The target is a Peptococcus toxin of the RelE/ParE family, from a type II toxin-antitoxin system, and the sequence used here may be a single domain of it. Its site combines a helical face, rich in charged and aliphatic side chains, with neighboring strands and loops.

Target sequence: METVLLDDNRQLAQFLKQQRVSQEVFLQRALVRYRDVVRLHPEKIKTVPGAKHKGAMIFEFKLPFEAYRSFRVAFVRQDRQLRIIFASHEIKKKEFTKALKKTALVD

The binder is a nanobody (VHH) of 119 residues, and every swap is made in it. Numbering runs sequentially along each chain, with no antibody scheme.

Starting binder: EVQLQESGGGLVQAGGSLRLSCAASGRTDSLDILGWFRQAPGKEREFVAEISFVSGTTYYADSVKGRFTISRDNAKNTVYLQMNSLKPEDTAVYYCAADDWFSDDDFYWGQGTQVTVSS

Predicted starting complex, target first:
Amino acid sequence: METVLLDDNRQLAQFLKQQRVSQEVFLQRALVRYRDVVRLHPEKIKTVPGAKHKGAMIFEFKLPFEAYRSFRVAFVRQDRQLRIIFASHEIKKKEFTKALKKTALVD
Amino acid sequence: EVQLQESGGGLVQAGGSLRLSCAASGRTDSLDILGWFRQAPGKEREFVAEISFVSGTTYYADSVKGRFTISRDNAKNTVYLQMNSLKPEDTAVYYCAADDWFSDDDFYWGQGTQVTVSS
Repeated sequence: METVLLDDNRQLAQFLKQQRVSQEVFLQRALVRYRDVVRLHPEKIKTVPGAKHKGAMIFEFKLPFEAYRSFRVAFVRQDRQLRIIFASHEIKKKEFTKALKKTALVD
Repeated sequence: EVQLQESGGGLVQAGGSLRLSCAASGRTDSLDILGWFRQAPGKEREFVAEISFVSGTTYYADSVKGRFTISRDNAKNTVYLQMNSLKPEDTAVYYCAADDWFSDDDFYWGQGTQVTVSS
């Protein structure tokens, strides 16, 4: 069973503040969704091509919220831990990747 | 692709009830969330209710809580909206909307069904 953590960084903190979502709620929703994706559609957990965070491969998935509000989430894996490093309301994969690659989170 | 077909709209007196249906067809094995939006004349389309095809979790707009109930039949790829205690302000075109696991694009939409609530 994997442990899910939120990375302590300003990009993610600012996003959650702007969306008026607590870190605790966001983490819980992301964990539930990640488990469902792995169980039902594991092929949807894909790398972000050409992007690494402190040497680790970056992965992403779509995270729905209530009232058809959706985010896309980027994370890195460590053994049995998953650390979420970035999120955006841009759900289109190409635009999400562009936004992520403009941050200091990508090597 | 997913196609959505609404049914069950009509004219009803205030205080009455209607049940809307939305049947999904096409690539339905990837359905994630289905639900309803509505649009009154001269107004923006607004969210009404949603249900997860995975968990059955529901969510409602404040304006319909306690009066409307969304439910699903996964075997038929169909969601229902039971609308009770209808008010004239519920008058709108009701659109079914779907999100799926694989789409990176906008939602799928039905063509709409008219609900008219007379006083």

All structures and binding effects here are computed predictions, not experimental findings. Each variant is compared with the baseline, the best design up to that point.

What does G35L do in CDR1? It is expected to reduce affinity. The binder's G35 makes a backbone hydrogen bond to the target's Y68, while the leucine variant cannot be placed reliably. Glycine has no side chain, so leucine may crowd a spot where the tyrosine comes close.

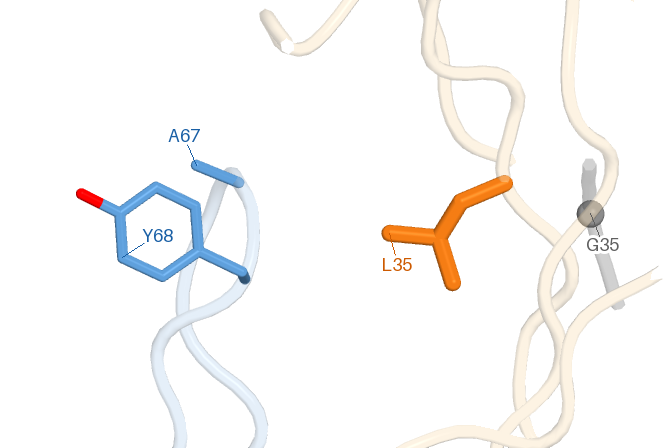
G35L beside the target's A67 and Y68, with the old side chain in gray, the new one in orange and target residues in blue. Here and below, any dashes link polar atoms that lie close in one sampled model; the text counts only contacts that most of the models share.

How does Y59P+F102L fare? Predicted affinity falls. In CDR2, Y59 rests against the target's E66 and A67, and in CDR3, F102 meets its H41, E43 and K44. The variant loses both aromatic rings and has no dependable binding geometry. Either swap could be responsible.

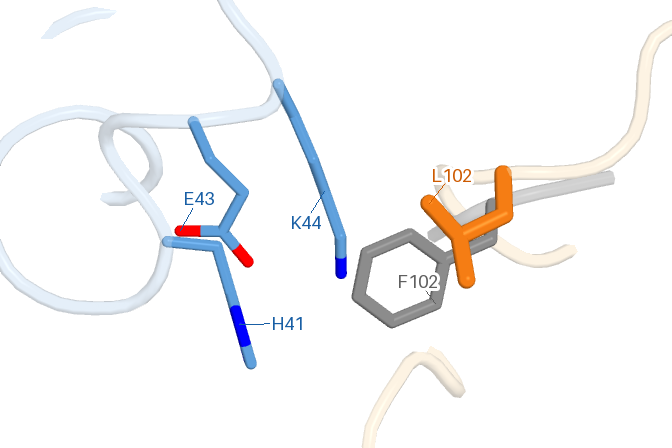
F102L with the target's H41, E43 and K44.

What happens with W101R+D105E, both in CDR3? The pair is computed to be strongly unfavorable. W101 lies across the target's R33, D36, V37, L40 and H41, whereas D105 only grazes its I91 and K92. The variant's placement is uncertain. Putting a charged arginine on that partly hydrophobic patch is the likelier cause, though the swaps are not separated.

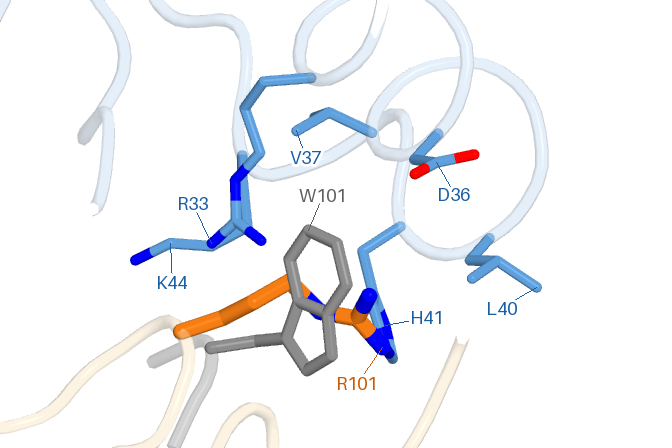
W101R, laid onto the earlier design's pose, with the target's R33, D36, V37, L40, H41 and K44.

What about W101L on its own? This swap is expected to reduce affinity, and it yields no trustworthy model of the complex. Leucine is hydrophobic too, but it probably cannot cover the target's surface from R33 to H41 as tryptophan's broad double ring does.

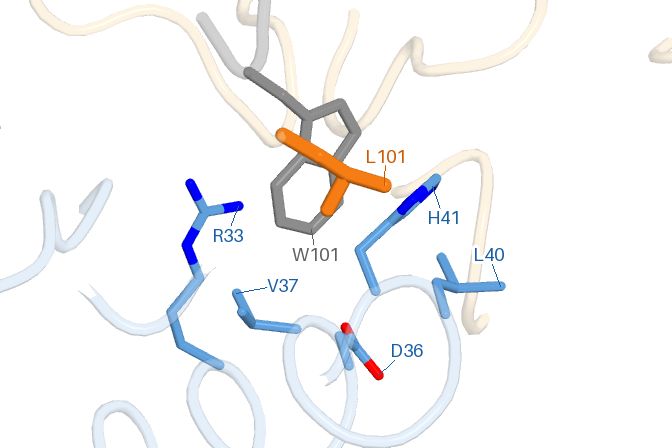
W101L against the target's R33, D36, V37, L40 and H41.

Where does D99Y+W101E lead? Predicted affinity drops, and the docking becomes unclear. Tyrosine cannot keep the salt bridge from CDR3's D99 to the target's K62, and glutamate puts a charge where W101 covers the target's V37 and L40. Both are plausible costs.

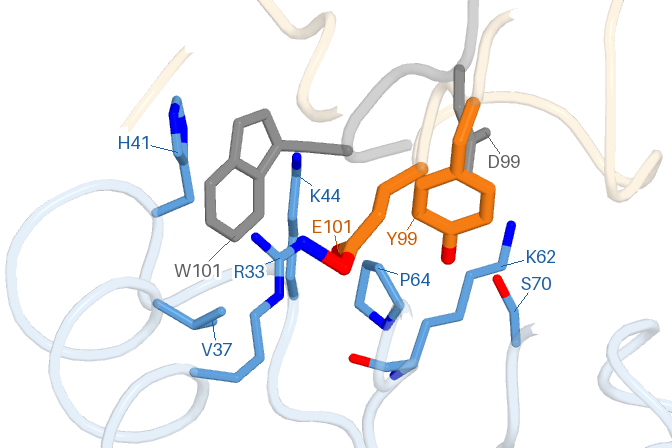
D99Y+W101E amid the target's R33, V37, H41, K44, K62, P64 and S70.

What comes of D106N+F107W in CDR3? The pair is expected to enhance affinity greatly, and it becomes the baseline. F107 touches only the target's Y68, but W107 spreads over its P64, A67, Y68 and R69 and hydrogen-bonds to S70 and the R69 backbone. D106 has no stable contact, and N106 just brushes the target's R69, S70 and I91. Tryptophan's larger ring and NH donor plausibly help, although removing the charge at 106 may contribute.

The binder also shifts. Its I33, G35 and F47 let go of the target's Y68, which framework R45 now meets, while F47 gains contact with the target's E66 and E50 bonds to that residue's backbone.

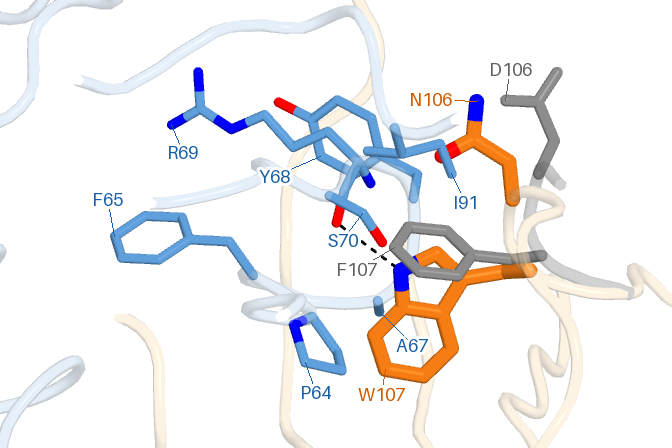
D106N+F107W, with the old binder laid onto the new pose, near the target's P64 to S70 and I91.

How does I33V+W101D compare with this baseline? Predicted affinity falls sharply, with no clear binding mode. Valine shortens the CDR1 side chain that touches the target's P64. Aspartate is small and charged, a poor stand-in for the ring on the target's R33, V37, L40 and H41, and the earlier swaps at 101 make it the main suspect.

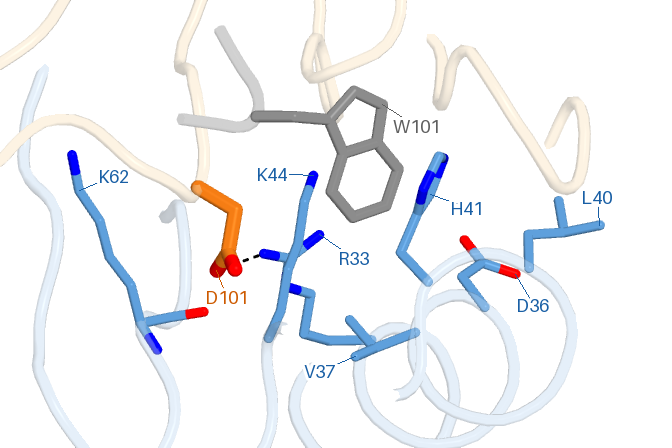
W101D with the target's R33, D36, V37, L40, H41, K44 and K62.

What is the effect of E50Y+F102H? It is computed to be highly unfavorable. CDR2's E50 hydrogen-bonds to the backbone of the target's E66 and A67, and F102 leans on its H41. The variant's position is unresolved. A bulky tyrosine may disrupt those backbone bonds, or the more polar histidine may suit H41 less well.

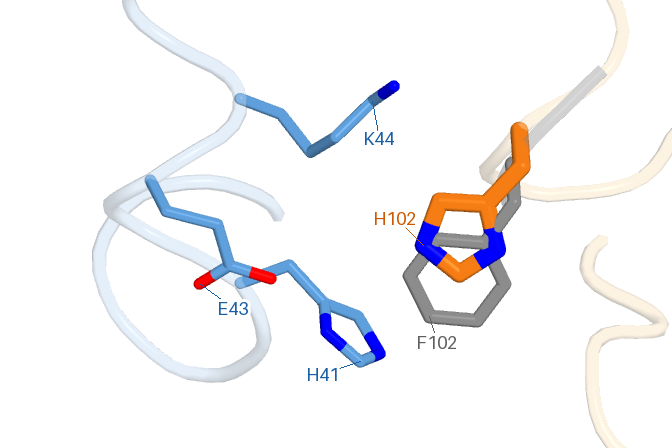
F102H, laid onto the earlier design's pose, with the target's H41, E43 and K44.

And S55F+S103R? These swaps are expected to reduce affinity substantially. CDR2's S55 lightly touches the target's D36 and R39, while F55 finds no lasting partner. R103 keeps serine's backbone hydrogen bond to the target's K62. The binder moves, however: A97 leaves the target's A67, and D105 loses its backbone bond to K62 and its salt bridge to K92. Those indirect losses may explain the result.

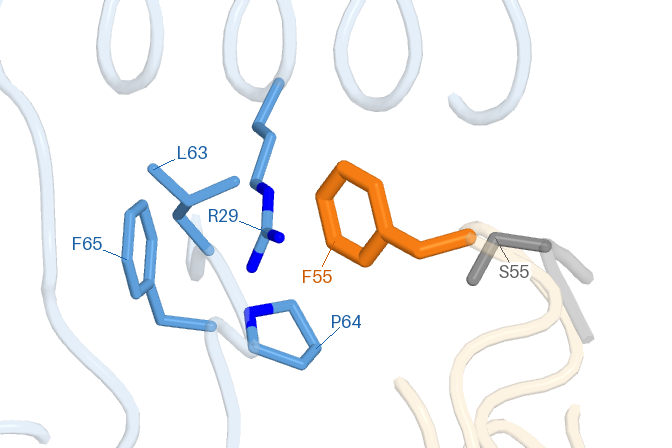
S55F, with the old binder laid onto the new pose, and the target's R29, L63, P64 and F65.

What does Y59L+N106G bring? Predicted affinity declines steeply, and no reliable arrangement emerges. In this baseline Y59 lies against the target's R29, and N106 skims its R69, S70 and I91. Leucine lacks a flat ring to set against arginine, and glycine may loosen CDR3, so both could matter.

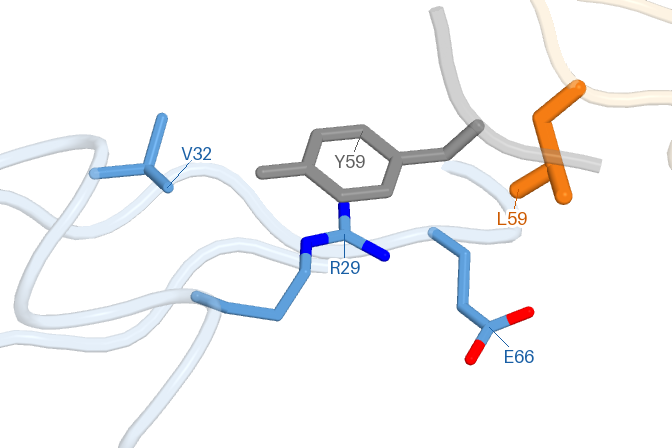
Y59L near the target's R29, V32 and E66.

How does W101L behave in the current baseline? Here it is computed to be very unfavorable. Without tryptophan on the target's R33, V37, L40 and H41, the complex again cannot be modelled with confidence. The gains around W107 apparently do not make up for losing this ring.

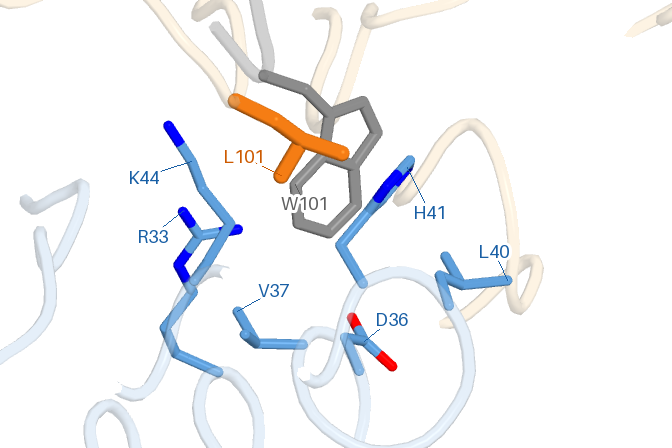
W101L with the target's R33, D36, V37, L40, H41 and K44.

What follows from W107Y? Predicted affinity falls a long way, and the binder's orientation is left in doubt. Tyrosine is aromatic and can hydrogen-bond, but it is smaller and carries its donor elsewhere. It probably cannot reproduce W107's coverage of the target's P64, A67, Y68 and R69 along with the bonds to R69 and S70. This supports a role for tryptophan itself in the earlier gain.

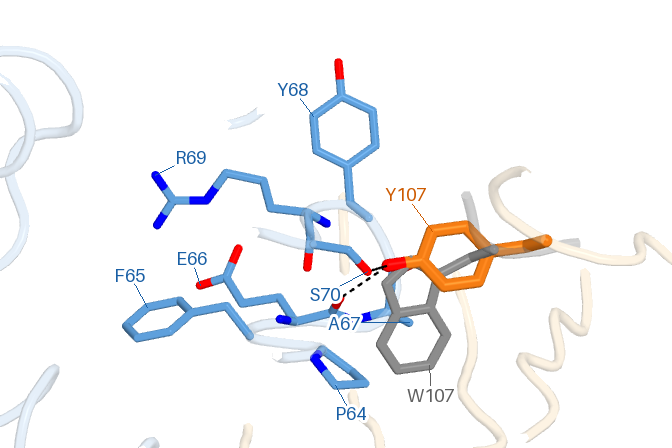
W107Y beside the target's stretch from P64 to S70.

What does D32S change in CDR1? It is expected to enhance affinity and is carried forward. The salt bridge to the target's R33 becomes a hydrogen bond. Elsewhere, the binder's R45 gains a backbone hydrogen bond to the target's Y68, S52 bonds to its D36, and V54 settles against D36 too, while D105 loses its backbone bond to K62. A small neutral side chain may let CDR2 sit better against the helix, outweighing the lost charge pair.

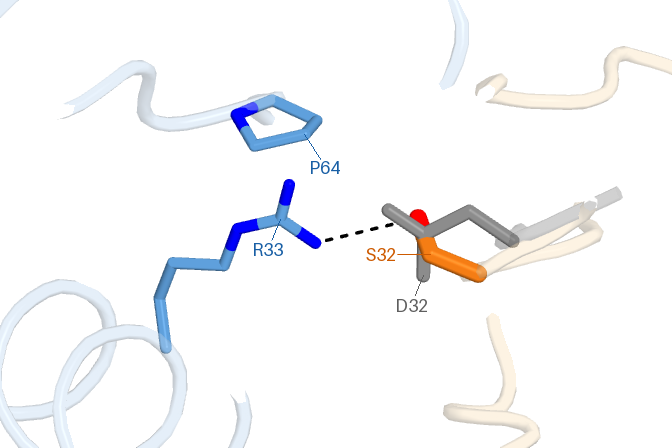
D32S with the target's R33 and P64.

How does Y59P+D100E turn out? The combination is computed to be strongly unfavorable and gives no credible docking. Proline removes the ring that meets the target's R29 and constrains the backbone. Glutamate keeps the charge of CDR3's D100, whose bond to the target's K62 is a backbone one, so it looks the milder swap, though it is not tested alone.

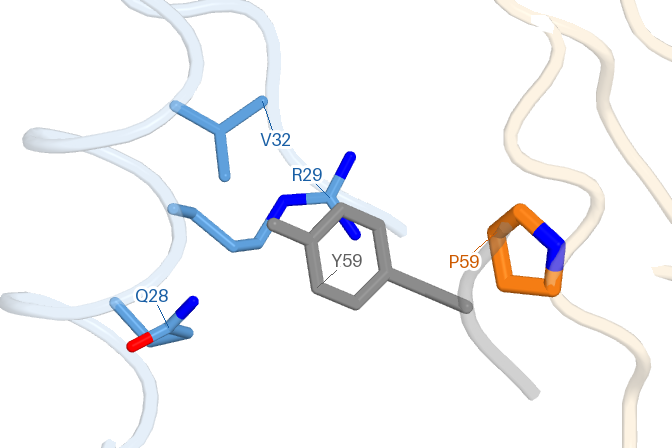
Y59P near the target's Q28, R29 and V32.

What results from S103R+D104I in CDR3? Predicted affinity drops heavily. R103 retains the backbone bond to the target's K62, but D104's salt bridge to its R72 gives way to a glancing contact between I104 and I91. The binder also loses the links from R45, D100 and D105 to the target's Y68, K62 and K92, respectively.

New contacts do not compensate: E50 pairs with the target's R29, and W101 and F102 reach its K44. Adding a positive charge and removing a negative one probably suits this basic region poorly.

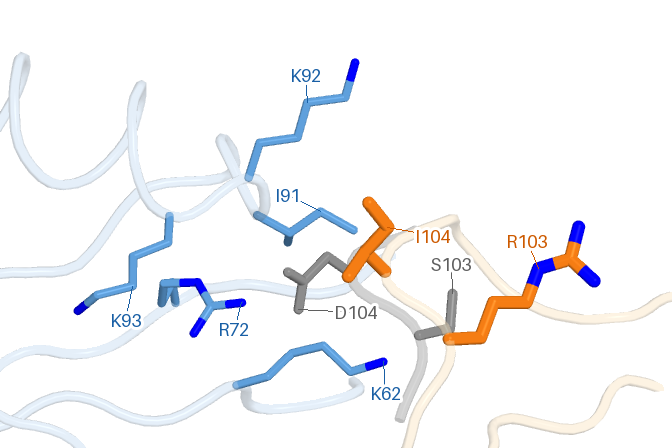
S103R+D104I with the target's K62, R72, I91, K92 and K93.

What about F102Y+D105E? Predicted affinity is essentially unchanged, and the baseline stays. Y102 rests on the target's H41 as phenylalanine does, and E105 preserves the salt bridge to its K92. Keeping the ring and the charge seems sufficient, with no evident benefit from the extra hydroxyl or length.

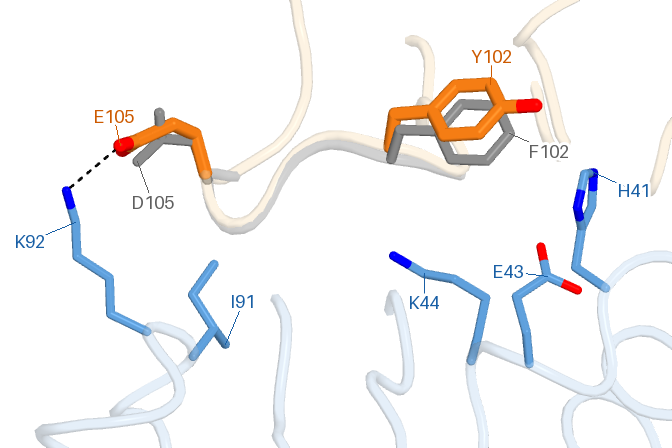
F102Y+D105E with the target's H41, E43, K44, I91 and K92.

How does I33V+F53L perform? Predicted affinity rises, making this the baseline. I33 sits against the target's P64, whereas V33 only skirts its R33 and P64. At CDR2 position 53, neither side chain holds a steady contact. The swaps' own contacts do not explain the gain, but the smaller residues may allow a subtle adjustment: the binder's E50 gains a salt bridge to the target's R29, and D104 meets its K92. Neither swap can take the credit alone.

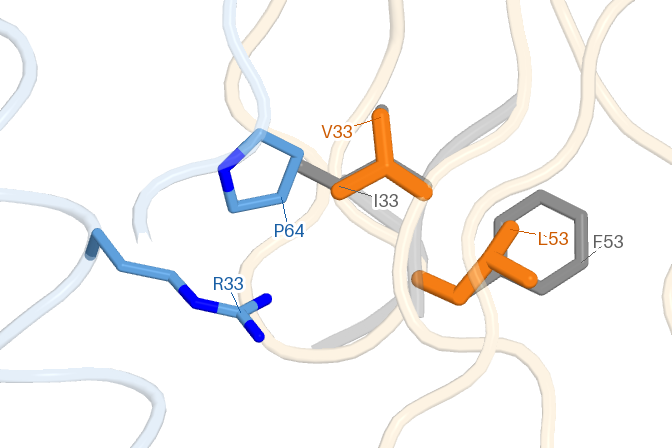
I33V+F53L with the target's R33 and P64.

What happens with Y59K+N106Y? The pair is expected to reduce affinity severely, and the modelled complex is unreliable. Lysine puts a positive charge where Y59 meets the target's R29, inviting repulsion. Tyrosine at 106 adds bulk where asparagine only lightly contacts the target's R69, S70 and I91, and could crowd the neighboring W107.

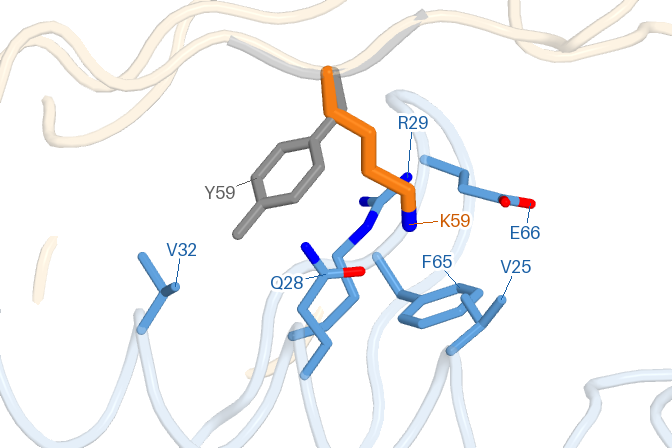
Y59K, laid onto the earlier design's pose, with the target's V25, Q28, R29, V32, F65 and E66.

And what does Y59D do? It is computed to be very unfavorable. Aspartate could in principle pair with the target's R29, yet the variant has no well-defined placement. Since variants with proline, leucine or lysine here also lose ground, the position probably needs tyrosine's size and flat ring more than a complementary charge.

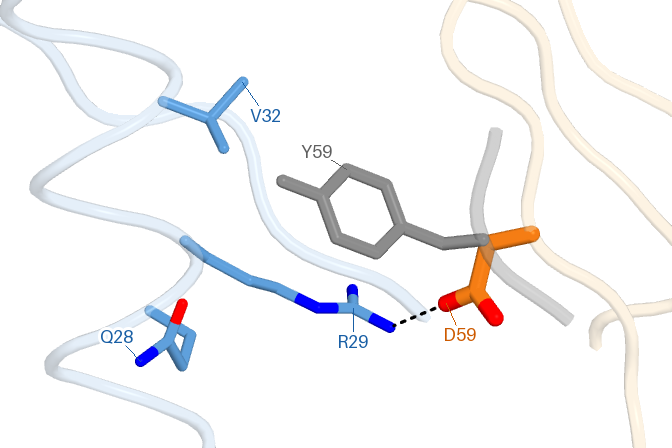
Y59D near the target's Q28, R29 and V32.

The best design overall carries D32S+I33V+F53L+D106N+F107W. Its predicted affinity is far above that of the start, and its interface is modelled with confidence.

Final binder: EVQLQESGGGLVQAGGSLRLSCAASGRTDSLSVLGWFRQAPGKEREFVAEISLVSGTTYYADSVKGRFTISRDNAKNTVYLQMNSLKPEDTAVYYCAADDWFSDDNWYWGQGTQVTVSS

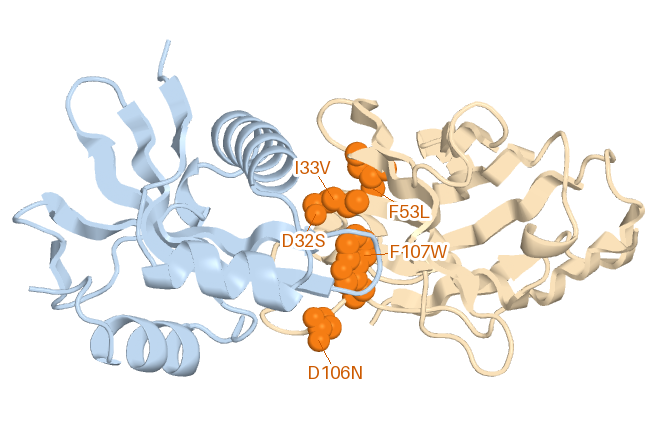
The whole final complex, with the target in pale blue, the binder in pale orange and the side chains that differ from the start as orange spheres.

What does this target want from a binder? The predictions favor large aromatic side chains at binder positions 101, 107 and 59. W101 covers the target's helical patch from R33 to H41, W107 fits along its P64 to S70 segment with both ring contacts and hydrogen bonds, and Y59 lies against its R29. Position 102 appears to accept phenylalanine or tyrosine beside the target's H41. The framework helps too, with F37, R45, F47 and W109 gathered around the target's E66 to Y68 loop.

Around these rings, the models favor acidic residues facing the target's basic ones: E50 with R29, D99 with R33 and K62, D104 with R72, and aspartate or glutamate at 105 with K92. CDR3 also makes backbone bonds to the target's K62 from positions 100 and 103. Not every salt bridge is worth keeping, since neutral serine is preferred at binder position 32. Valine at 33 with leucine at 53 is favored as a pair, and N106 is supported only alongside W107.

The predictions argue against shrinking either CDR3 tryptophan, putting a charge at 101, replacing Y59 with a non-aromatic residue, or adding bulk at 35, at least in the starting pose. With less certainty, because these swaps come only in pairs, they also discourage arginine at 103 and removing the acids at 50, 99 and 104.